User: The target is an HTH gntR-type domain-containing protein from Micromonosporaceae.

Target sequence: MLDHQSGVPAWRQVADHLRGRIAAGDWPAGALISPTLRLMDEYGVGAATVRRAVRALQADGLVDYQHGIGIRVREPGTLRQVPVPRGCRTRARMPTAEERAEFGLADGVPVLVVMAGDLVKGVYPSDQVELVSR

Starting binder: MSEEERERQLNAFGEKLAEVLEKRGYDVETALDEAFEVAMDIFDEYGIDEATEESIRDVYELIKEEGYRFEYVNMEELLDILLEALRLMNA

Reply: All structures and outcomes here are model predictions, not experimental results.

User: Would you expect E7D, E37L and E71W together to help this binder engage the target?

Reply: No, they should greatly hinder engagement. In the parent, E7 on helix 1 hydrogen-bonds to target T49 and pairs with R52, E37 on helix 2 forms salt bridges with target R51 and R55, and loop residue E71 rests against target G68. The variant cannot be placed reliably, so blame is hard to assign.

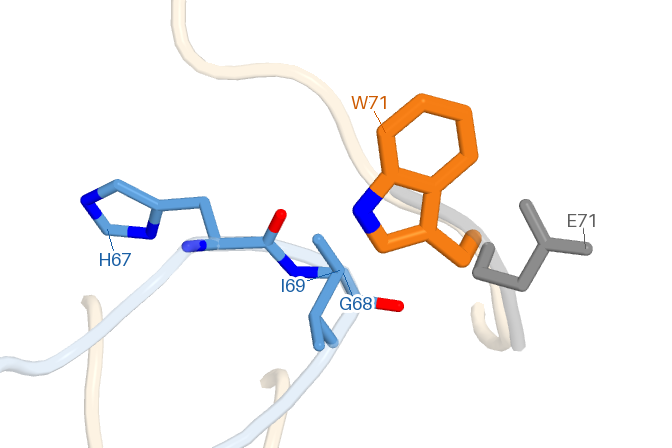
E71W overlaid on the parent's pose near target H67, G68 and I69, with the old side chain gray, the new orange and the target blue. Here and below, any dashes link polar atoms that lie close in one sampled model; the text counts only contacts that most of the models share.

User: Would the E7Q, E29M variant be a stronger or a weaker candidate?

Reply: Much weaker, by prediction, with no dependable pose. Both mutations remove a charge that meets a target arginine, R52 for E7 and R38 for E29, which may explain the drop.

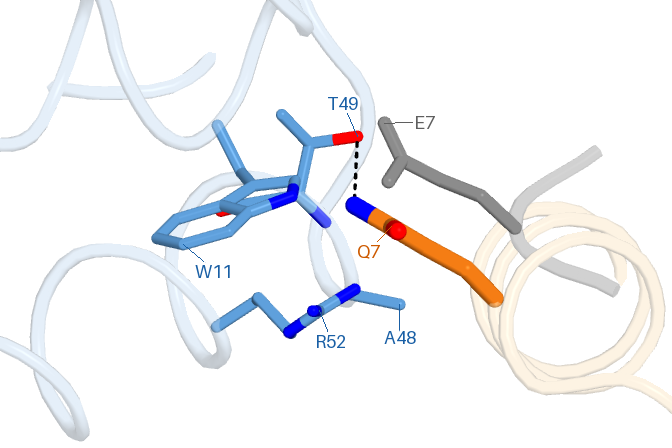
E7Q beside target A48, T49 and R52.

User: Label V28I with E65D as gain, loss or neutral for binding.

Reply: A predicted loss. On helix 2, I28 touches target L37 as valine did, while D65 on helix 3 gives up only a faint contact with target R86. These contacts hardly explain the result.

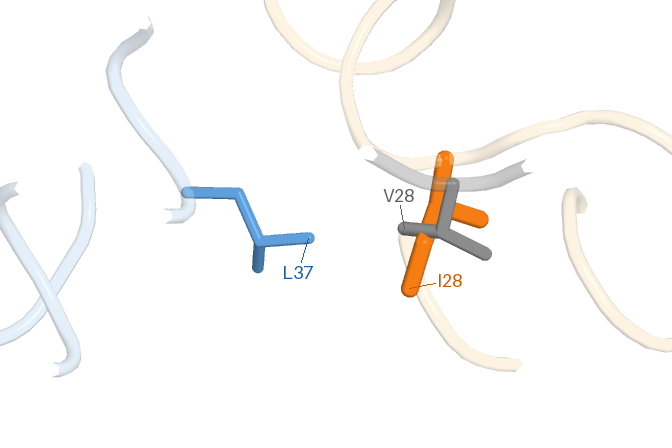
V28I beside target L37.

User: Should E37D, E65R and R69Q help?

Reply: No, they should hinder engagement, and the pose is uncertain. Aspartate may be too short for E37's salt bridges, and R65 puts positive charge near target R86. Binder R69 only grazed target H67.

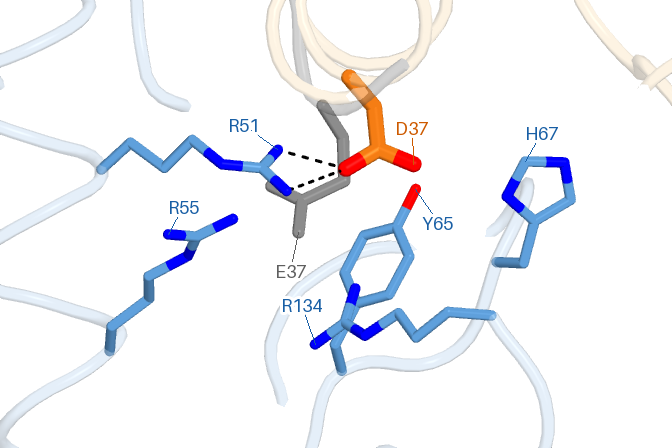
E37D with target R51, R55 and Y65.

User: Is a variant with E7V, E34D and D41E stronger or weaker?

Reply: Far weaker, it seems, with no reliable predicted placement. Valine cannot supply E7's hydrogen bond or salt bridge. The other mutations keep their charge but alter reach where D41 paired with target R55 and E34 brushed target Y65 and G68.

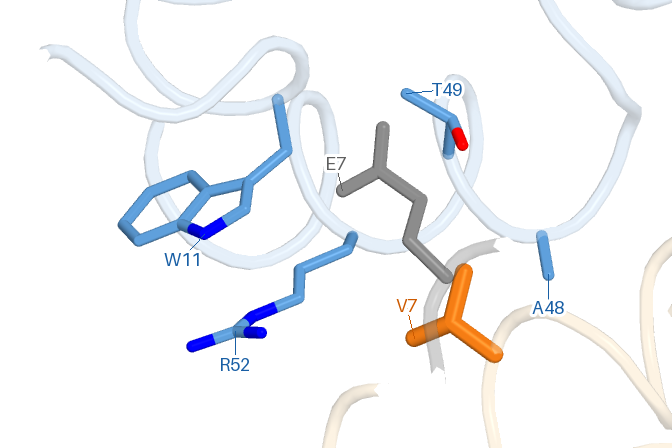
E7V near target T49 and R52.

User: How would you label E3K, L32V and E65I?

Reply: A large predicted loss, without a settled pose. Lysine replaces E3's salt bridge partner charge with one that could repel target R52. Binder L32 and E65 had only glancing contacts.

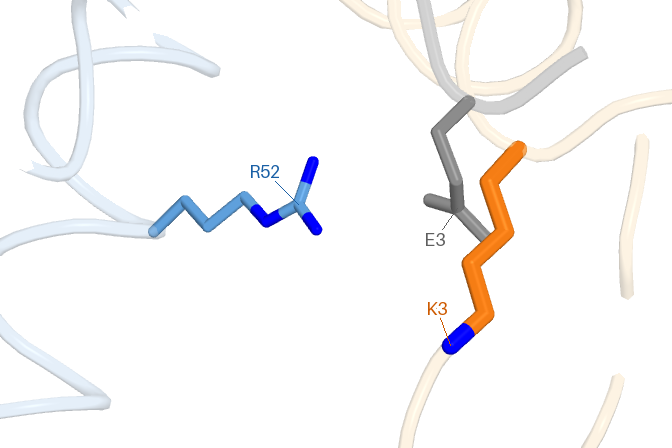
E3K overlaid on the parent's pose beside target R52.

User: Would you expect E29D, L32F and E37W to help?

Reply: Yes, they should help, and this variant becomes the parent. D29 keeps the salt bridge to target R38. Where leucine skimmed the surface, F32 settles against target T36, L37 and A47. W37 trades its salt bridges for a hydrogen bond to target T36 and contact with R51, V54, Y65 and I71.

Binder D41 and D44 now pair with target R51, although L10, F36 and M40 lose some contact. The aromatic rings plausibly cover nonpolar surface while neighboring acids satisfy the arginine, but no mutation is tested alone.

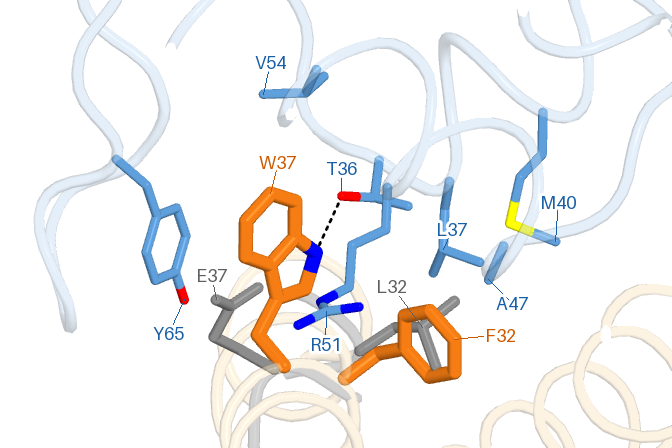
E37W and L32F against target T36, L37, A47, R51, V54 and Y65.

User: Would F36Y with Y68F make a stronger or a weaker candidate?

Reply: Neither; predicted binding is about equal, so the parent stays. Y36 still lies against target A47 and A48 and adds a hydrogen bond to A48's backbone. Binder F68 loses its hydrogen bond to target R134 but touches both R134 and H67. The changes may offset each other.

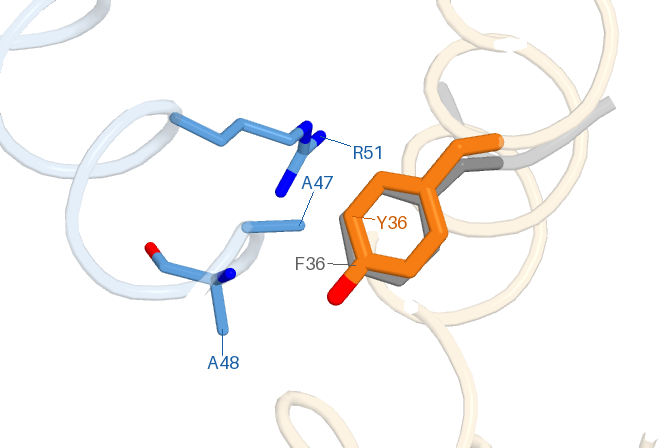
F36Y beside target A47, A48 and R51.

User: Gain, loss or neutral for E34K, D41A and Y46L?

Reply: A large predicted loss, with the pose unresolved. Alanine removes D41's salt bridges to target R51 and R55, and lysine reverses the charge where E34 met target H67. Binder Y46 had no consistent contact.

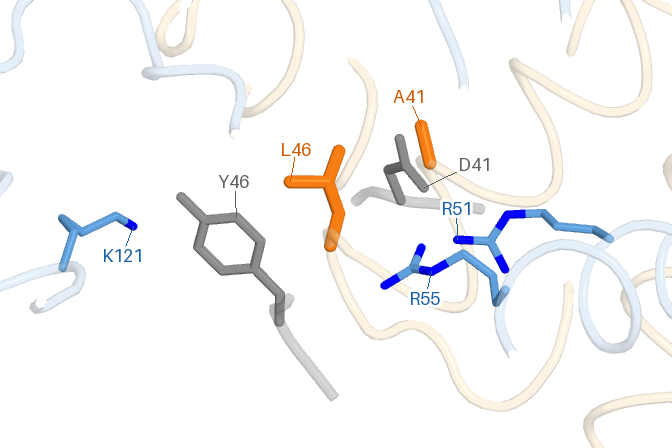
D41A and Y46L overlaid on the parent's pose near target R51, R55 and K121.

User: Do you expect E34N, D44K and R69H to help?

Reply: No, they should hinder engagement badly, and no trustworthy pose emerges. Lysine could repel target R51 and R55, which D44 attracted. Binder E34 and R69 both contacted target H67, so that patch may suffer too.

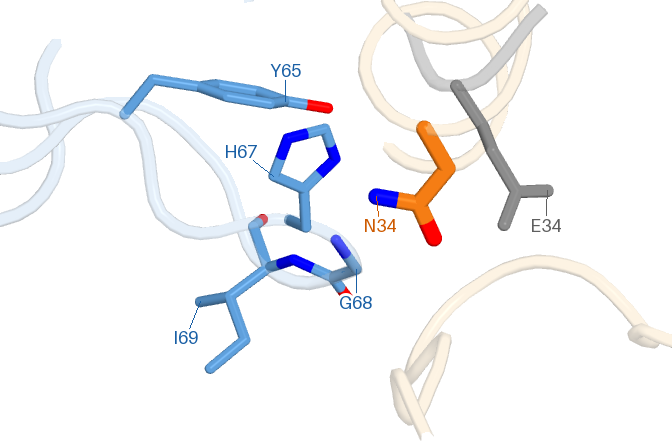
E34N near target Y65, H67 and G68.

User: Stronger or weaker with E3D, E7H and E66P?

Reply: Much weaker in the predictions, with placement unclear. Binder E3 and E7 both paired with target R52. E66 formed a salt bridge with target R134 and a backbone hydrogen bond with R86; proline lacks both the charge and a backbone NH.

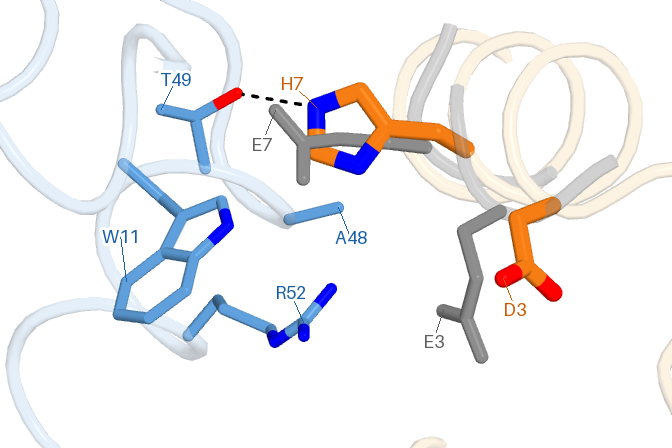
E7H and E3D near target T49 and R52.

User: What label fits E4D with M40G?

Reply: A predicted gain, giving a new parent. D4 forms a salt bridge with target R52, where glutamate had no lasting contact. G40 exchanges methionine's side-chain contact with target R51 for a backbone hydrogen bond, and binder F36 regains contact with that arginine. Removing bulk may let helix 2 sit closer, though either mutation could be responsible.

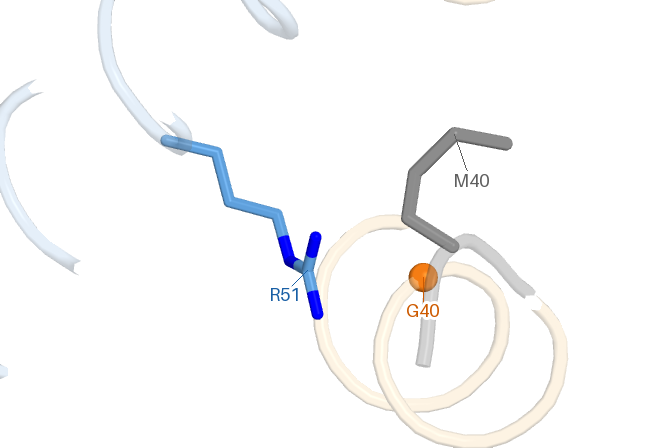
M40G beside target R51.

User: Should E34M, D44I and E71I help engagement?

Reply: No, they should hinder it greatly. I44 loses the salt bridges to target R51 and R55, probably a major cost. M34 shifts from target H67 to G68, and binder I71 just brushes H67. Binder E45 picks up target R55, but D4 loses R52 and E7 loses T49.

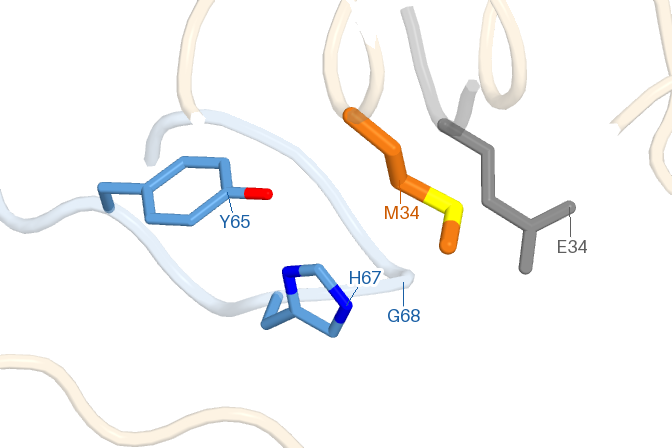
E34M near target Y65, H67 and G68.

User: Is the E7W, D41Y variant stronger or weaker?

Reply: Far weaker, by prediction, and it cannot be placed with confidence. Bulky neutral rings replace the acids that held target R52, R51 and R55, suggesting these sites need charge more than bulk.

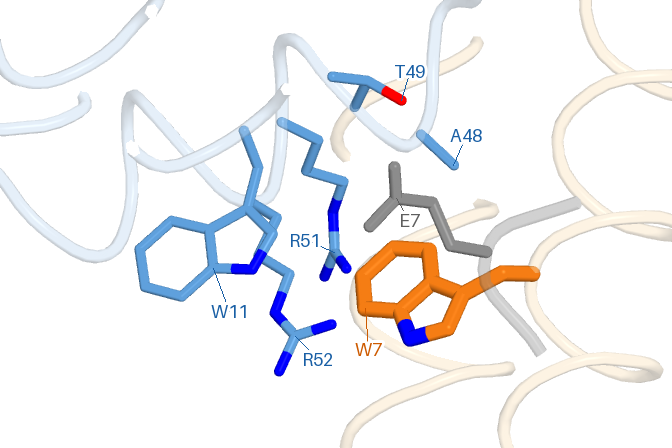
E7W near target A48, T49 and R52.

User: Label F32I, D33Q and Y72F.

Reply: A predicted loss. I32 only skims target T36, L37 and A47, where phenylalanine sat snugly. Q33 keeps its hydrogen bonds to target T36 and reaches I71, but binder W37 loses its bond to T36. F72, lacking the hydroxyl, no longer holds target G68. Looser packing and lost hydrogen bonds may both contribute.

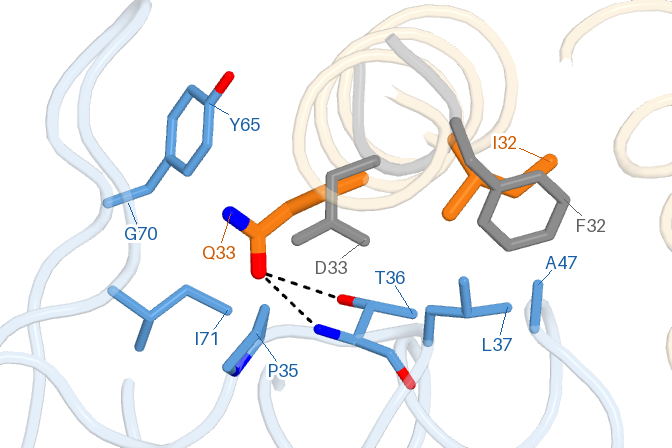
D33Q and F32I with target T36, L37, A47 and I71.

User: Would you expect R8A, A51V and Y72H to help?

Reply: Yes, they should, and all are carried forward. Like tyrosine, H72 touches target G68 and hydrogen-bonds to its backbone. Binder positions 8 and 51 make no persistent target contact before or after, so the contacts leave this gain unexplained.

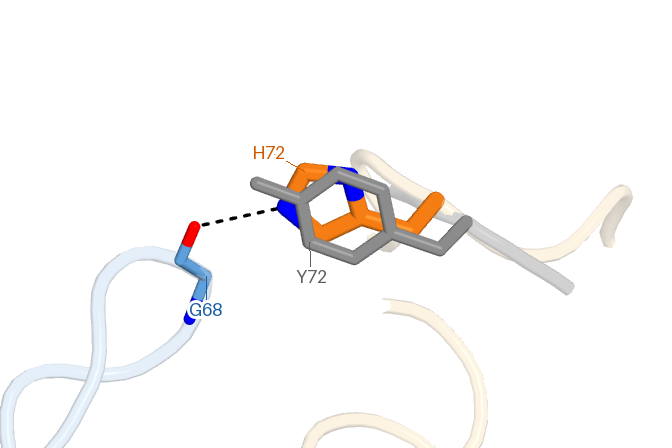
Y72H beside target G68.

User: Would F32W, F36Y and Y68S give a stronger or a weaker candidate?

Reply: A much weaker one is predicted, with no reliable pose. Tryptophan may overfill F32's site by target T36, L37 and A47, and serine removes the ring lying against target H67 and R134. F36Y appeared in an earlier neutral step, making it the less likely cause.

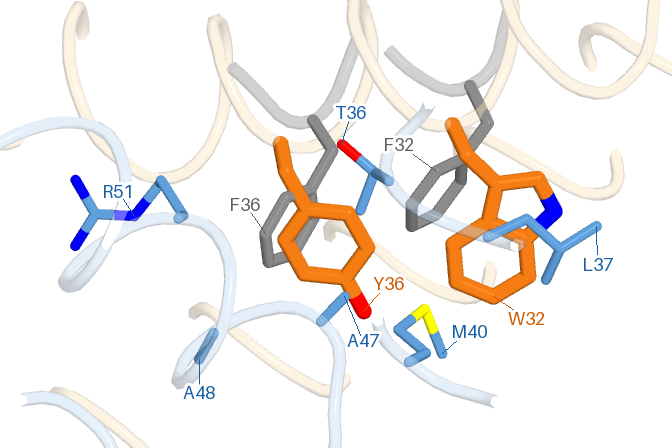
F32W and F36Y near target T36, L37, A47, A48 and R51.

User: Gain, loss or neutral for T30D, V38A and G47E?

Reply: Neutral, by prediction, so the parent stays. Binder positions 30 and 47 remain without regular contact, and A38 grazes target H67 but no longer Y65. Binder F70 gains contact with H67, to no evident benefit.

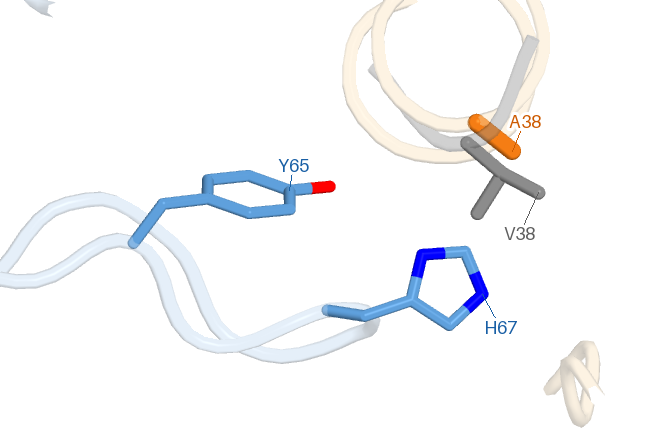
V38A near target Y65 and H67.

User: Which design is best overall, and what does this target want?

Reply: The best carries E4D, R8A, E29D, L32F, E37W, M40G, A51V and Y72H. Its modelled interface is confident, and its predicted binding is far better than the starting binder's.

Final binder: MSEDEREAQLNAFGEKLAEVLEKRGYDVDTAFDEAFWVAGDIFDEYGIDEVTEESIRDVYELIKEEGYRFEHVNMEELLDILLEALRLMNA

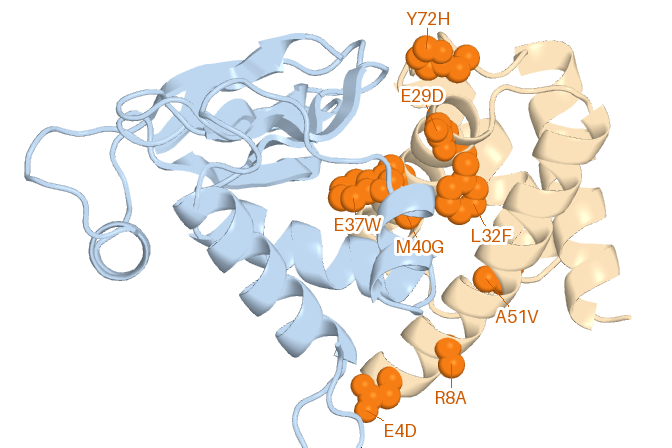
The final complex, with the target pale blue, the binder pale orange and side chains that differ from the start as orange spheres.

The predictions favor acids facing the target's arginines: binder D4 and E7 at R52, D29 at R38, D41 and D44 at R51 and R55, and E66 at R134. Between the charged contacts, they favor aromatic rings on helix 2, with F32 against target L37, F36 over A47 and A48, and W37 by V54, Y65 and I71. Tiny G40 leaves room for target R51.

Polar groups complete the modelled interface. Binder N11 hydrogen-bonds to the target backbone at A47 to T49, D33 to target T36, and H72 to target G68, while binder Y68 lays a ring against target H67 and R134.

The predictions argue against positive charge near the arginines, resizing F32, or replacing E7, E34, D41 or D44. Mutations always come in groups here, so each positional preference remains an inference.